The target is a DUF3168 domain-containing protein from Pseudomonadota.

Target sequence: MSAERSFHAALLAGLRAGLGAQVNAIVQGPSATAAAPYVELGELLAGDWSTKDAAGRELRSLVLIRDGSDVPDRAQALGDAAEAALSSLGPALGDWRLVSLVLIRRRLVRERPGWLVLLEHRARLLAG

Starting nanobody, numbered sequentially along the chain: EVQLVESGGGLVQAGGSLRLSCVASGIIDAIEYAAWYRQPPGNERDWVATILDDWVGSADSVKGRFTVSRDNAKNTLYLQMNSLEPEDTATYYCWDRYNAIWGQGTLVTVSS

Backbone model:
Amino acid sequence: MSAERSFHAALLAGLRAGLGAQVNAIVQGPSATAAAPYVELGELLAGDWSTKDAAGRELRSLVLIRDGSDVPDRAQALGDAAEAALSSLGPALGDWRLVSLVLIRRRLVRERPGWLVLLEHRARLLAG
Amino acid sequence: EVQLVESGGGLVQAGGSLRLSCVASGIIDAIEYAAWYRQPPGNERDWVATILDDWVGSADSVKGRFTVSRDNAKNTLYLQMNSLEPEDTATYYCWDRYNAIWGQGTLVTVSS
Repeated sequence: MSAERSFHAALLAGLRAGLGAQVNAIVQGPSATAAAPYVELGELLAGDWSTKDAAGRELRSLVLIRDGSDVPDRAQALGDAAEAALSSLGPALGDWRLVSLVLIRRRLVRERPGWLVLLEHRARLLAG
Repeated sequence: EVQLVESGGGLVQAGGSLRLSCVASGIIDAIEYAAWYRQPPGNERDWVATILDDWVGSADSVKGRFTVSRDNAKNTLYLQMNSLEPEDTATYYCWDRYNAIWGQGTLVTVSS
């Protein structure tokens, strides 16, 4: 299984474990039908990060958390839970090892109605 | 206020080409973290291609045919679409992943 697929599966499983009881859905890509609060996985970008000794991939992931409340408190709490869930990923992801997972950016965005927390991470994986 | 306005859509024959533009206004970094999605009739929006800093990725269905690029001086994101197929018929949306803002969409129709 590719690094991308292995990481995506781990990300989805981690979010389900950490947030599944708190949200109505965890969807992959935009959804016209998901009811807030929900989590959306955005696109996953990949580049080469190989060393001389091992195949490697560098990934950029995006997680969106939408909540419908007038105040941002629940969206922020879900964002905290998502960060915690992601920090617990790995290190073994099938045939790949998660070497690092770094939060690049977290944003709170006002939507009308509701709030969005956007989390962007960079992951680095090596085969073996 | 940040707004994304797509243009360049239209009717084209299979095998043809189009270049879509997405002009961002209001925020200077809006197109640095931008993507193209498309919504075929009666379907959900599907990811097409993303440019992020020096990273470029695209969906397998368009790889080799579509190229995303940007011109920071014009605050514009482009999608060059070559070898178009009827299955590429959709409304194409620009999305700013940094601010979580969608454009209004531009319709591309590819005829047989």

All structures here were modeled, and every effect on binding is a prediction drawn from them, not a measurement.

## Variant 1: Trp55→Tyr

In the starting design, the first reference, CDR2 residue Trp55 lay against target Leu45, Glu58, Leu59 and Arg60. The predicted outcome of Trp55→Tyr was a loss. No reliable binding pose emerged, so contacts could not explain it.

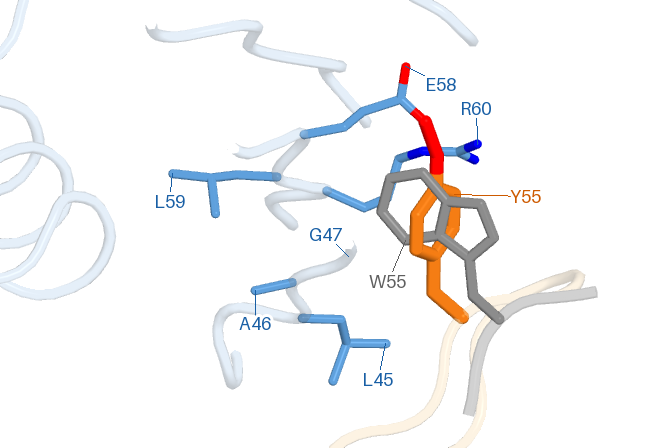
Trp55→Tyr near target Leu45, Glu58 and Arg60, with the old side chain gray, the new one orange and target residues blue. These views use one predicted model apiece and draw its polar contacts as dashes; only those that persist from model to model count as bonds in the text.

## Variant 2: Tyr33→Phe, Trp55→Leu, Gly57→Pro

Tyr33 in CDR1 touched and hydrogen-bonded to target Arg105, while in CDR2 Trp55 covered target Leu45 and Arg60, and Gly57 grazed Leu45. Predicted affinity after these mutations stood far below the reference's. The model found no dependable pose, and the removed hydroxyl, smaller side chain and stiffer backbone could not be judged separately.

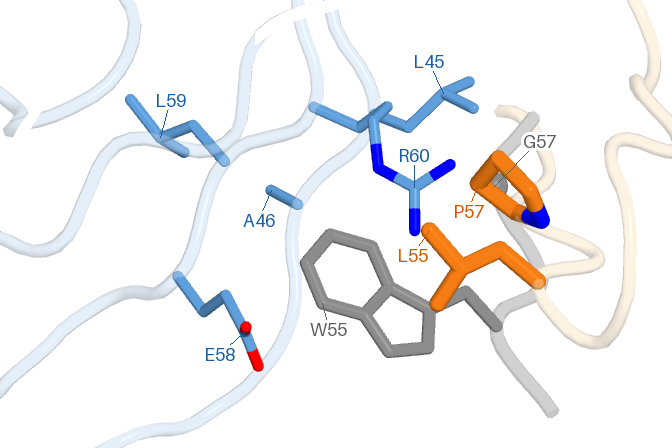
Trp55→Leu and Gly57→Pro near target Leu45, Glu58 and Arg60.

## Variant 3: Tyr33→Phe, Arg97→Gln

Tyr33 bonded to target Arg105, and Arg97 in CDR3 touched target Leu62 and formed a salt bridge with Glu43. This variant was predicted to bind less favorably than the reference, though with some doubt. Both new residues touched only Leu62, and binder Thr50 lost its hydrogen bond to Glu43. Polar contacts had gone with little to replace them, a possible explanation.

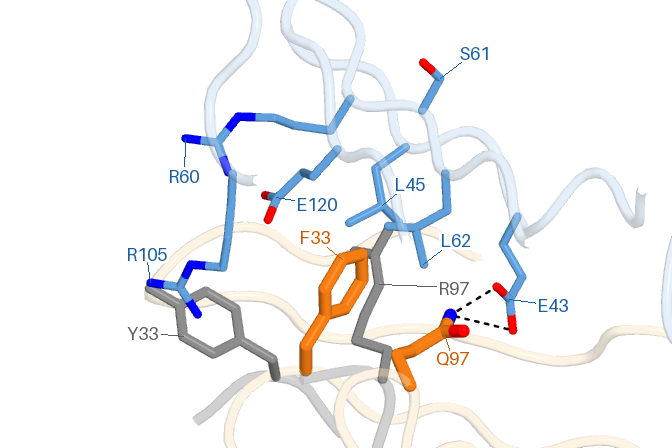
Arg97→Gln and Tyr33→Phe near target Glu43, Leu62 and Arg105.

## Variant 4: Thr50→Leu

Thr50 in CDR2 sat against target Glu43 and Leu45, hydrogen-bonding to the glutamate. Against the reference, the computed outcome was a large loss. The complex had no trustworthy pose, though leucine may simply have been too bulky here.

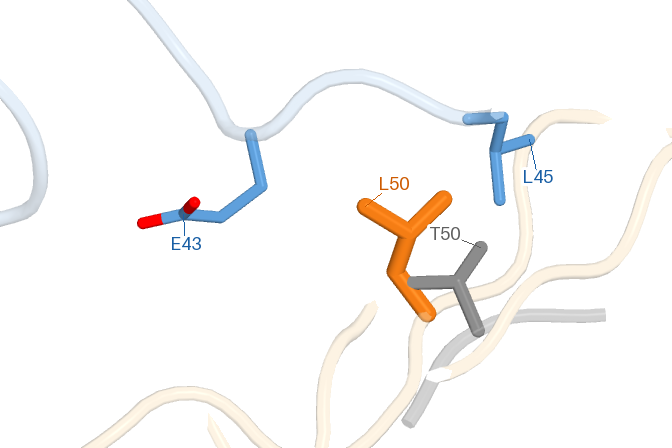
Thr50→Leu beside target Glu43 and Leu45.

## Variant 5: Arg97→Tyr

Arg97 paired with target Glu43 and leaned on Leu62. Predicted affinity after the mutation stood far above the reference's, and this variant became the reference.

Tyr97 covered target Leu62 and Leu64 and made a backbone hydrogen bond with Arg66. Binder Tyr33 now reached target Leu62, and binder Tyr98 reached target Leu118. The salt bridge disappeared, as did the hydrogen bonds from binder Tyr37 and Thr50 to Glu43. An aromatic ring on the strand's leucines was apparently worth more than that polar network.

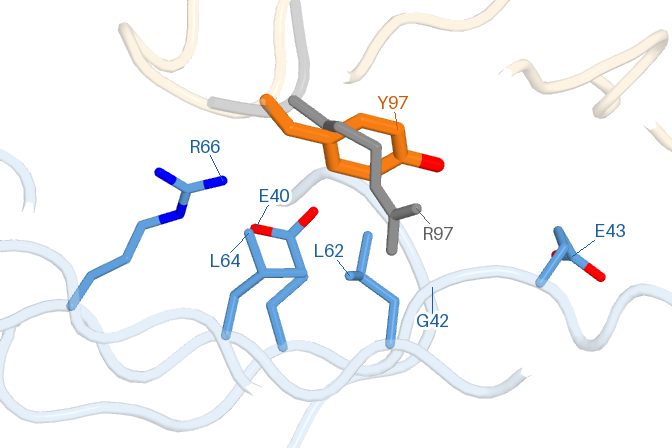
Arg97→Tyr near target Glu43, Leu62, Leu64 and Arg66, with the old binder laid onto the new pose.

## Variant 6: Tyr33→Gly

Tyr33 now rested on target Leu62, Leu118 and Glu120 and hydrogen-bonded to Arg105 and Glu120. The glycine variant was predicted to bind far less favorably than the reference. Gly33 made no lasting contact, binder Glu32 lost its salt bridge to target Arg107, and binder Asp53 came close to the like-charged Glu120. The tyrosine seemed to anchor its neighbors as well as itself.

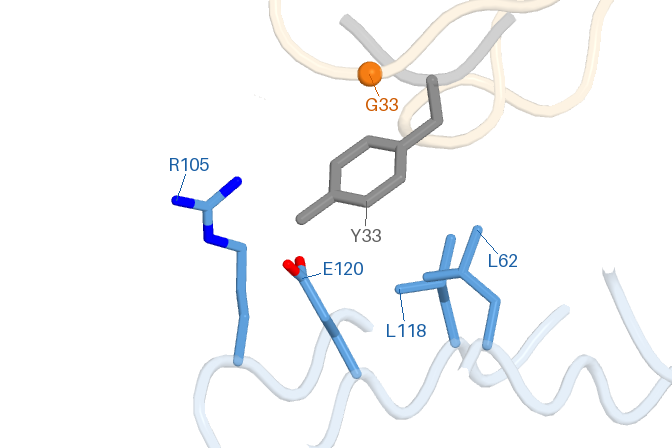
Tyr33→Gly near target Leu62, Arg105, Leu118 and Glu120.

## Variant 7: Leu52→Trp

Leu52 in CDR2 nestled against target Leu45, Arg60 and Leu62. Relative to the reference, the predicted result was a loss. Tryptophan kept those partners and added target Gly42, Glu43 and Ser61, but binder Tyr33 no longer rested on Glu120. The larger ring may have gained contact by disturbing that neighbor.

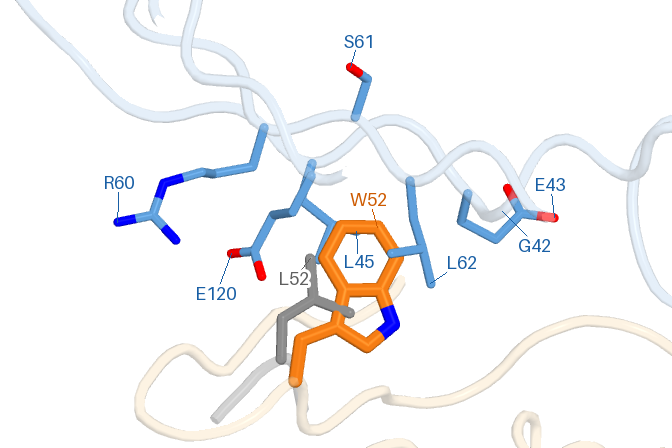
Leu52→Trp among target Glu43, Leu45, Arg60 and Leu62.

## Variant 8: Tyr33→Trp

Tyr33 joined ring contacts on target Leu62 and Leu118 with hydrogen bonds to Arg105 and Glu120. Computed affinity with tryptophan fell far below the reference's. Trp33 touched all of these residues but bonded to none, and binder Glu32 switched from target Arg107 to Arg105. Aromatic bulk evidently could not replace tyrosine's particular shape and hydroxyl.

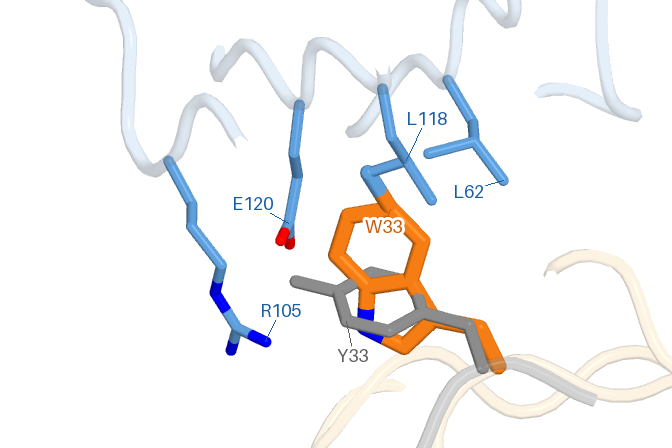
Tyr33→Trp near target Leu62, Arg105, Leu118 and Glu120.

## Variant 9: Leu52→Met, Asp53→Glu

Leu52 touched target Leu45, Arg60 and Leu62, and its CDR2 neighbor Asp53 formed a salt bridge with target Arg105. Simulations predicted that this variant would bind more favorably than the reference, and both mutations were carried forward. Met52 extended its contacts to target Glu120, while Glu53 bridged both Arg105 and Arg107. Longer, flexible side chains plausibly added reach without crowding, though their separate contributions were unknown.

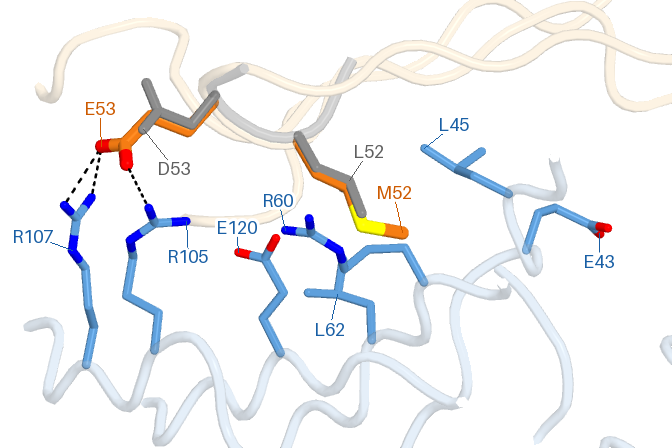
Leu52→Met and Asp53→Glu near target Leu45, Arg105, Arg107 and Glu120.

## Variant 10: Tyr33→Phe, Tyr97→Asp, Tyr98→Glu

Tyr33 bonded to target Arg105 and Glu120. In CDR3, Tyr97 covered target Leu62 and Leu64, and Tyr98 lay on Val109 and Leu118 while bonding to Arg107. The predicted outcome against the reference was a large loss, and no credible pose was found. Carboxylates are costly to bury against hydrophobic residues, but the missing hydroxyl at position 33 may also have mattered.

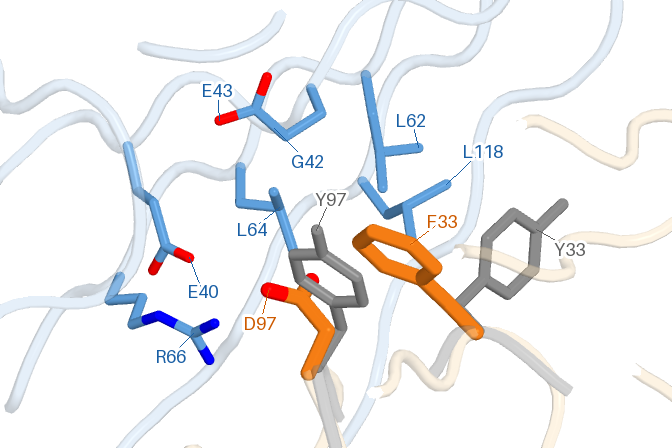
Tyr97→Asp and Tyr33→Phe near target Leu62, Leu64 and Leu118, with the variant laid onto the earlier design's pose.

## Variant 11: Trp55→Tyr, Val56→Thr, Tyr97→Phe

Trp55 by now touched only target Arg60, Val56 in CDR2 brushed Leu45, and Tyr97 covered Leu62 and Leu64. Modeled affinity after these mutations stood above the reference's, so this variant replaced it.

Tyr55 reached both Leu45 and Arg60, and Thr56 remained peripheral. Phe97 kept the leucine contacts and the backbone bond to target Arg66, suggesting no hydroxyl was needed there. No single mutation could be credited. Trp55→Tyr had been unfavorable alone in the starting design, so its effect may have depended on its surroundings.

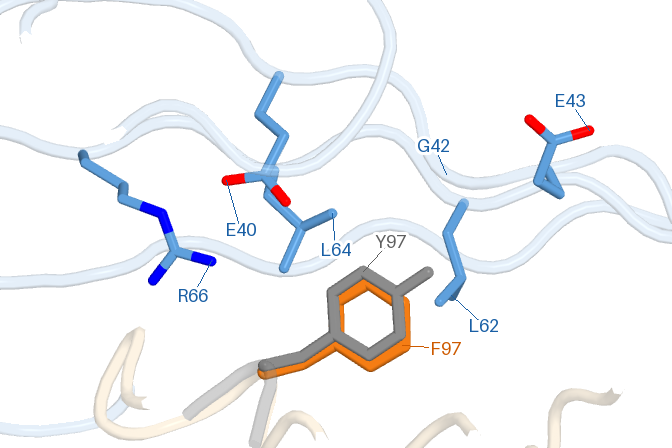
Tyr97→Phe near target Leu62, Leu64 and Arg66.

## Variant 12: Tyr33→Asn, Phe97→Tyr

Tyr33 spanned target Leu62, Leu118, Arg105 and Glu120, and Phe97 sat on Leu62 and Leu64. From the modeled complex, this variant was expected to bind far less favorably than the reference. Tyr97 added contacts with target Glu40 and Gly42, but Asn33 retained only Leu62. Because Tyr97 had served well earlier, the short asparagine was the likelier cause.

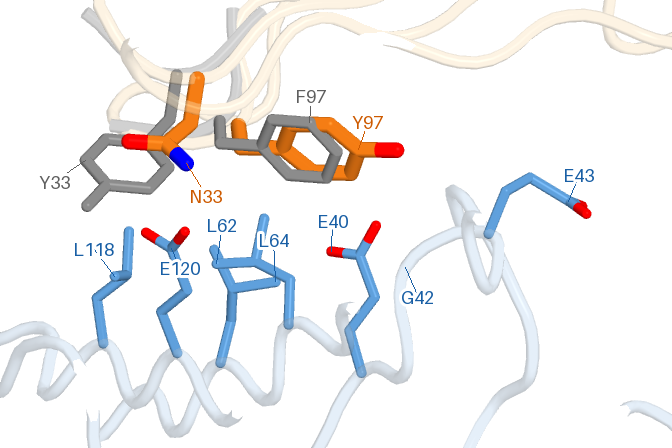
Phe97→Tyr and Tyr33→Asn near target Glu40, Leu62, Leu64 and Glu120.

## Variant 13: Met52→Leu, Glu53→Val

Met52 touched target Leu45, Arg60, Leu62 and Glu120, while Glu53 lay against target Arg105 and paired with Arg107. The predicted outcome was about a wash, and the reference stayed. Leu52 reproduced methionine's contacts, and Val53 still touched Arg105 but could form no salt bridge. That bridge therefore looked dispensable, unless the two mutations offset each other.

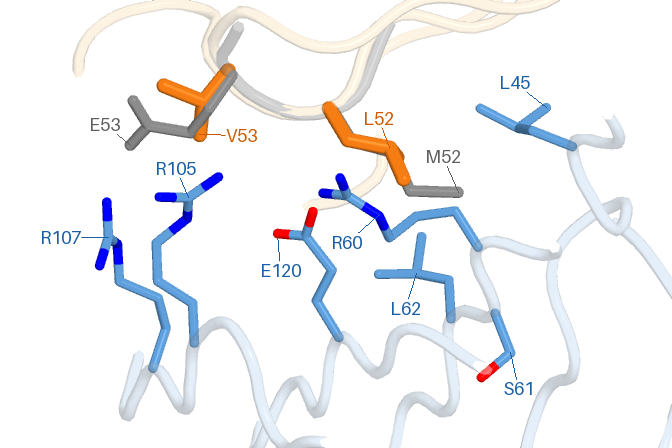
Met52→Leu and Glu53→Val near target Leu45, Arg60, Arg105 and Arg107.

## Variant 14: Thr50→Trp

Thr50 now touched only target Leu45. Expected affinity with tryptophan stood far below the reference's. Trp50 spread across target Gly42, Glu43, Leu45 and Leu62, so the contacts did not account for the loss. Together with the earlier leucine, it suggested limited room at this position.

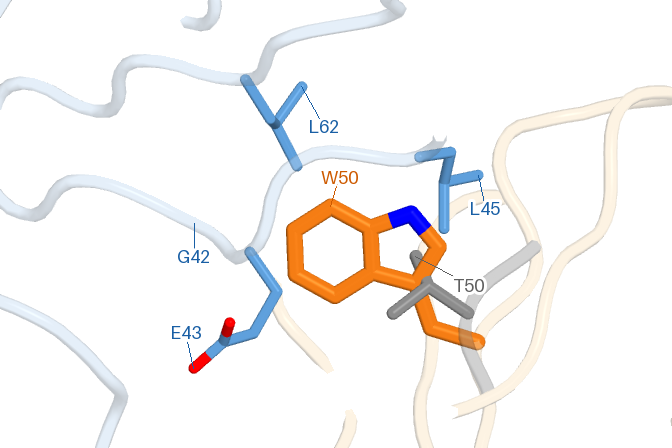
Thr50→Trp among target Gly42, Glu43, Leu45 and Leu62.

## Variant 15: Tyr33→Val

Tyr33 covered target Leu62 and Leu118 and bonded to Arg105 and Glu120. In simulations, the valine variant was predicted to bind less favorably than the reference. Val33 kept the leucines but lost both charged partners, while binder Glu53 picked up a salt bridge to Arg105. Retaining the hydrophobic contacts may explain why valine cost less than glycine had.

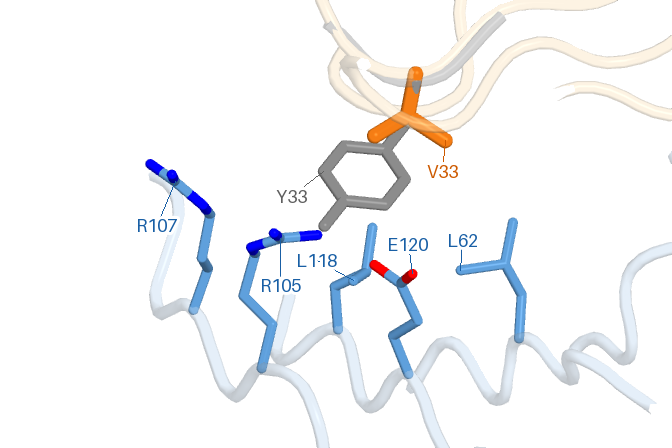
Tyr33→Val near target Leu62, Arg105, Leu118 and Glu120.

## Variant 16: Thr56→Pro, Gly57→Leu, Phe97→Tyr

Thr56 and Gly57 only skimmed target Leu45, and Phe97 covered Leu62 and Leu64. Compared with the reference, the computed outcome was a loss. Tyr97 matched phenylalanine's contacts, and Pro56 had no persistent partner. Leu57 reached target Leu45 and Arg60, but binder Thr50 and Met52 both lost Leu45, suggesting that the altered CDR2 displaced existing contacts.

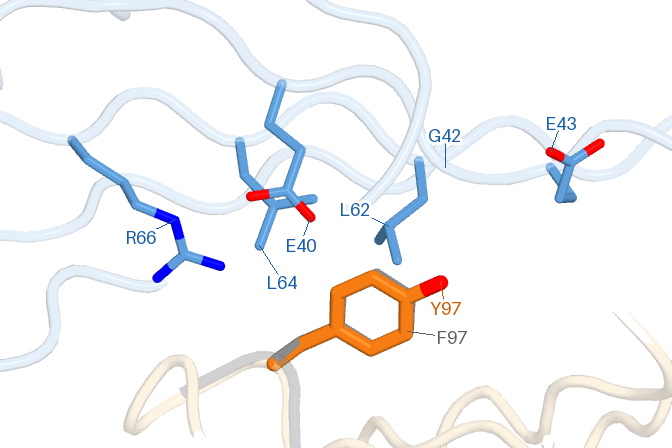
Phe97→Tyr near target Leu62, Leu64 and Arg66.

## Variant 17: Tyr55→Trp, Gly57→Met

Tyr55 rested on target Leu45 and Arg60, with Gly57 at the edge of Leu45. Predicted affinity after these mutations stood far below the reference's. Met57 contacted Leu45, Trp55 kept only Arg60, and binder Tyr33 no longer lay against target Glu120. Added bulk may have unsettled CDR2, although neither mutation was tested alone here.

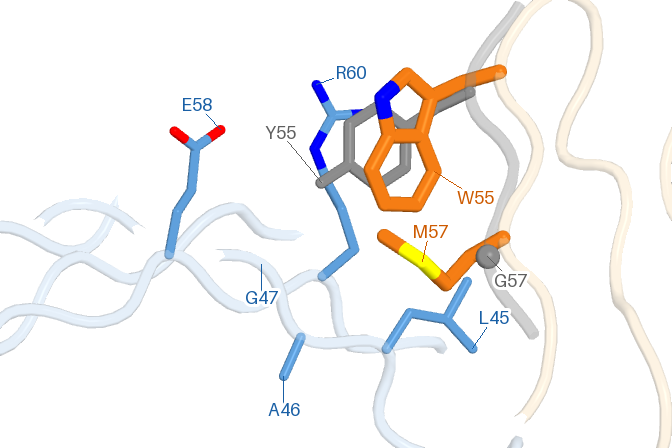
Tyr55→Trp and Gly57→Met near target Leu45, Glu58 and Arg60.

## Variant 18: Tyr33→His, Phe97→Tyr

Tyr33 hydrogen-bonded to target Arg105 and Glu120 above Leu62 and Leu118, and Phe97 lay on Leu62 and Leu64. This variant was computed to bind less favorably than the reference. His33 kept the leucines and the Glu120 bond but missed Arg105, while Tyr97 preserved phenylalanine's contacts. Histidine appeared to be only a partial mimic of tyrosine, though the other mutation may have contributed.

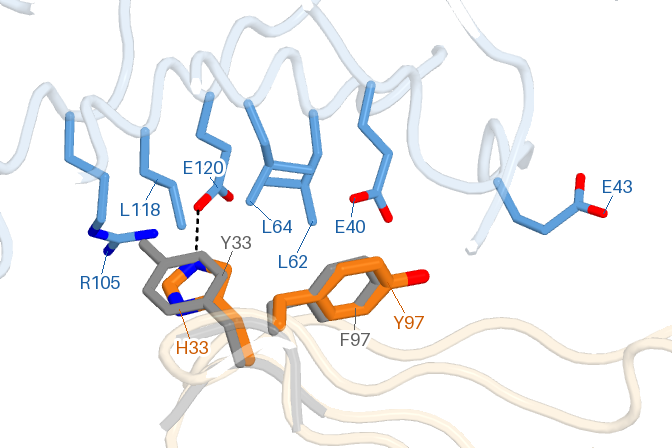
Phe97→Tyr and Tyr33→His near target Leu62, Leu64, Arg105 and Glu120.

## Variant 19: Glu32→Gln, Tyr33→Ala

In CDR1, Glu32 formed a salt bridge with target Arg107, and Tyr33 engaged Leu62, Leu118, Arg105 and Glu120. The predicted outcome against the reference was a large loss. Neither new residue held a contact, and the pose shifted. Binder Glu53 left Arg105 and Arg107 for target Arg60, near the like-charged Glu120. The CDR1 pair likely helped hold the nanobody in place.

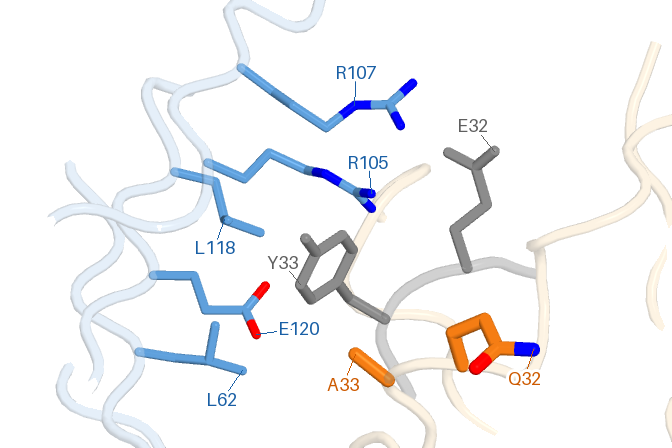
Tyr33→Ala and Glu32→Gln near target Leu62, Arg105, Arg107 and Glu120.

## The final design and what the target wants

Variant 11 was the best overall, with a confidently modeled interface and predicted binding far better than the start's. It carried Leu52→Met, Asp53→Glu, Trp55→Tyr, Val56→Thr and Arg97→Phe.

Final sequence: EVQLVESGGGLVQAGGSLRLSCVASGIIDAIEYAAWYRQPPGNERDWVATIMEDYTGSADSVKGRFTVSRDNAKNTLYLQMNSLEPEDTATYYCWDFYNAIWGQGTLVTVSS

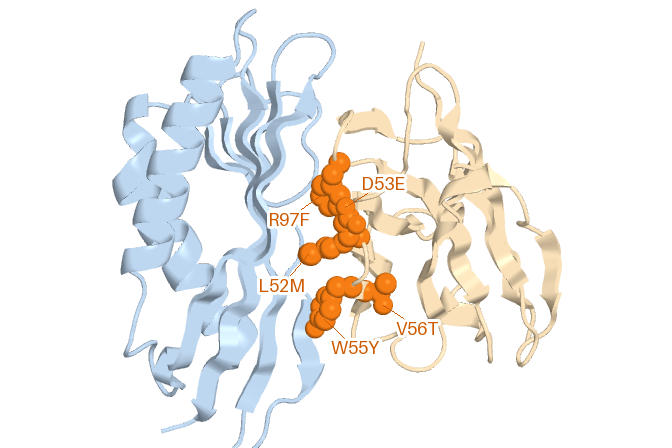
The whole final complex, with the target pale blue, the binder pale orange and the side chains that differ from the start as orange spheres.

The predictions favored covering the target's strand leucines, Leu45, Leu62, Leu64 and Leu118, while satisfying the charged residues beside them. Binder position 97 wanted phenylalanine or tyrosine over Leu62 and Leu64, even at the price of a salt bridge to target Glu43. Position 33 wanted tyrosine, which combined hydrophobic contact with hydrogen bonds to target Arg105 and Glu120. Every variant that replaced it fared worse, or probably so.

Around these anchors, the models favored a small residue such as threonine at binder position 50, methionine or leucine at 52 and, in the final context, tyrosine at 55. Position 53 seemed tolerant. Binder Glu32 and Tyr98 engaged target Arg107, and framework Tyr37, Trp95 (at the base of CDR3) and Trp102 met target Pro30, but none was tested alone. Binder Lys63 remained near the like-charged target Arg57, with unknown effect.

The predictions argued against extra bulk at binder positions 50 and 52. Less firmly, since these came in combinations, they also disfavored replacing Gly57 or putting acids at 97 and 98. Additional contacts were not enough when they came from oversized side chains or disturbed the anchors.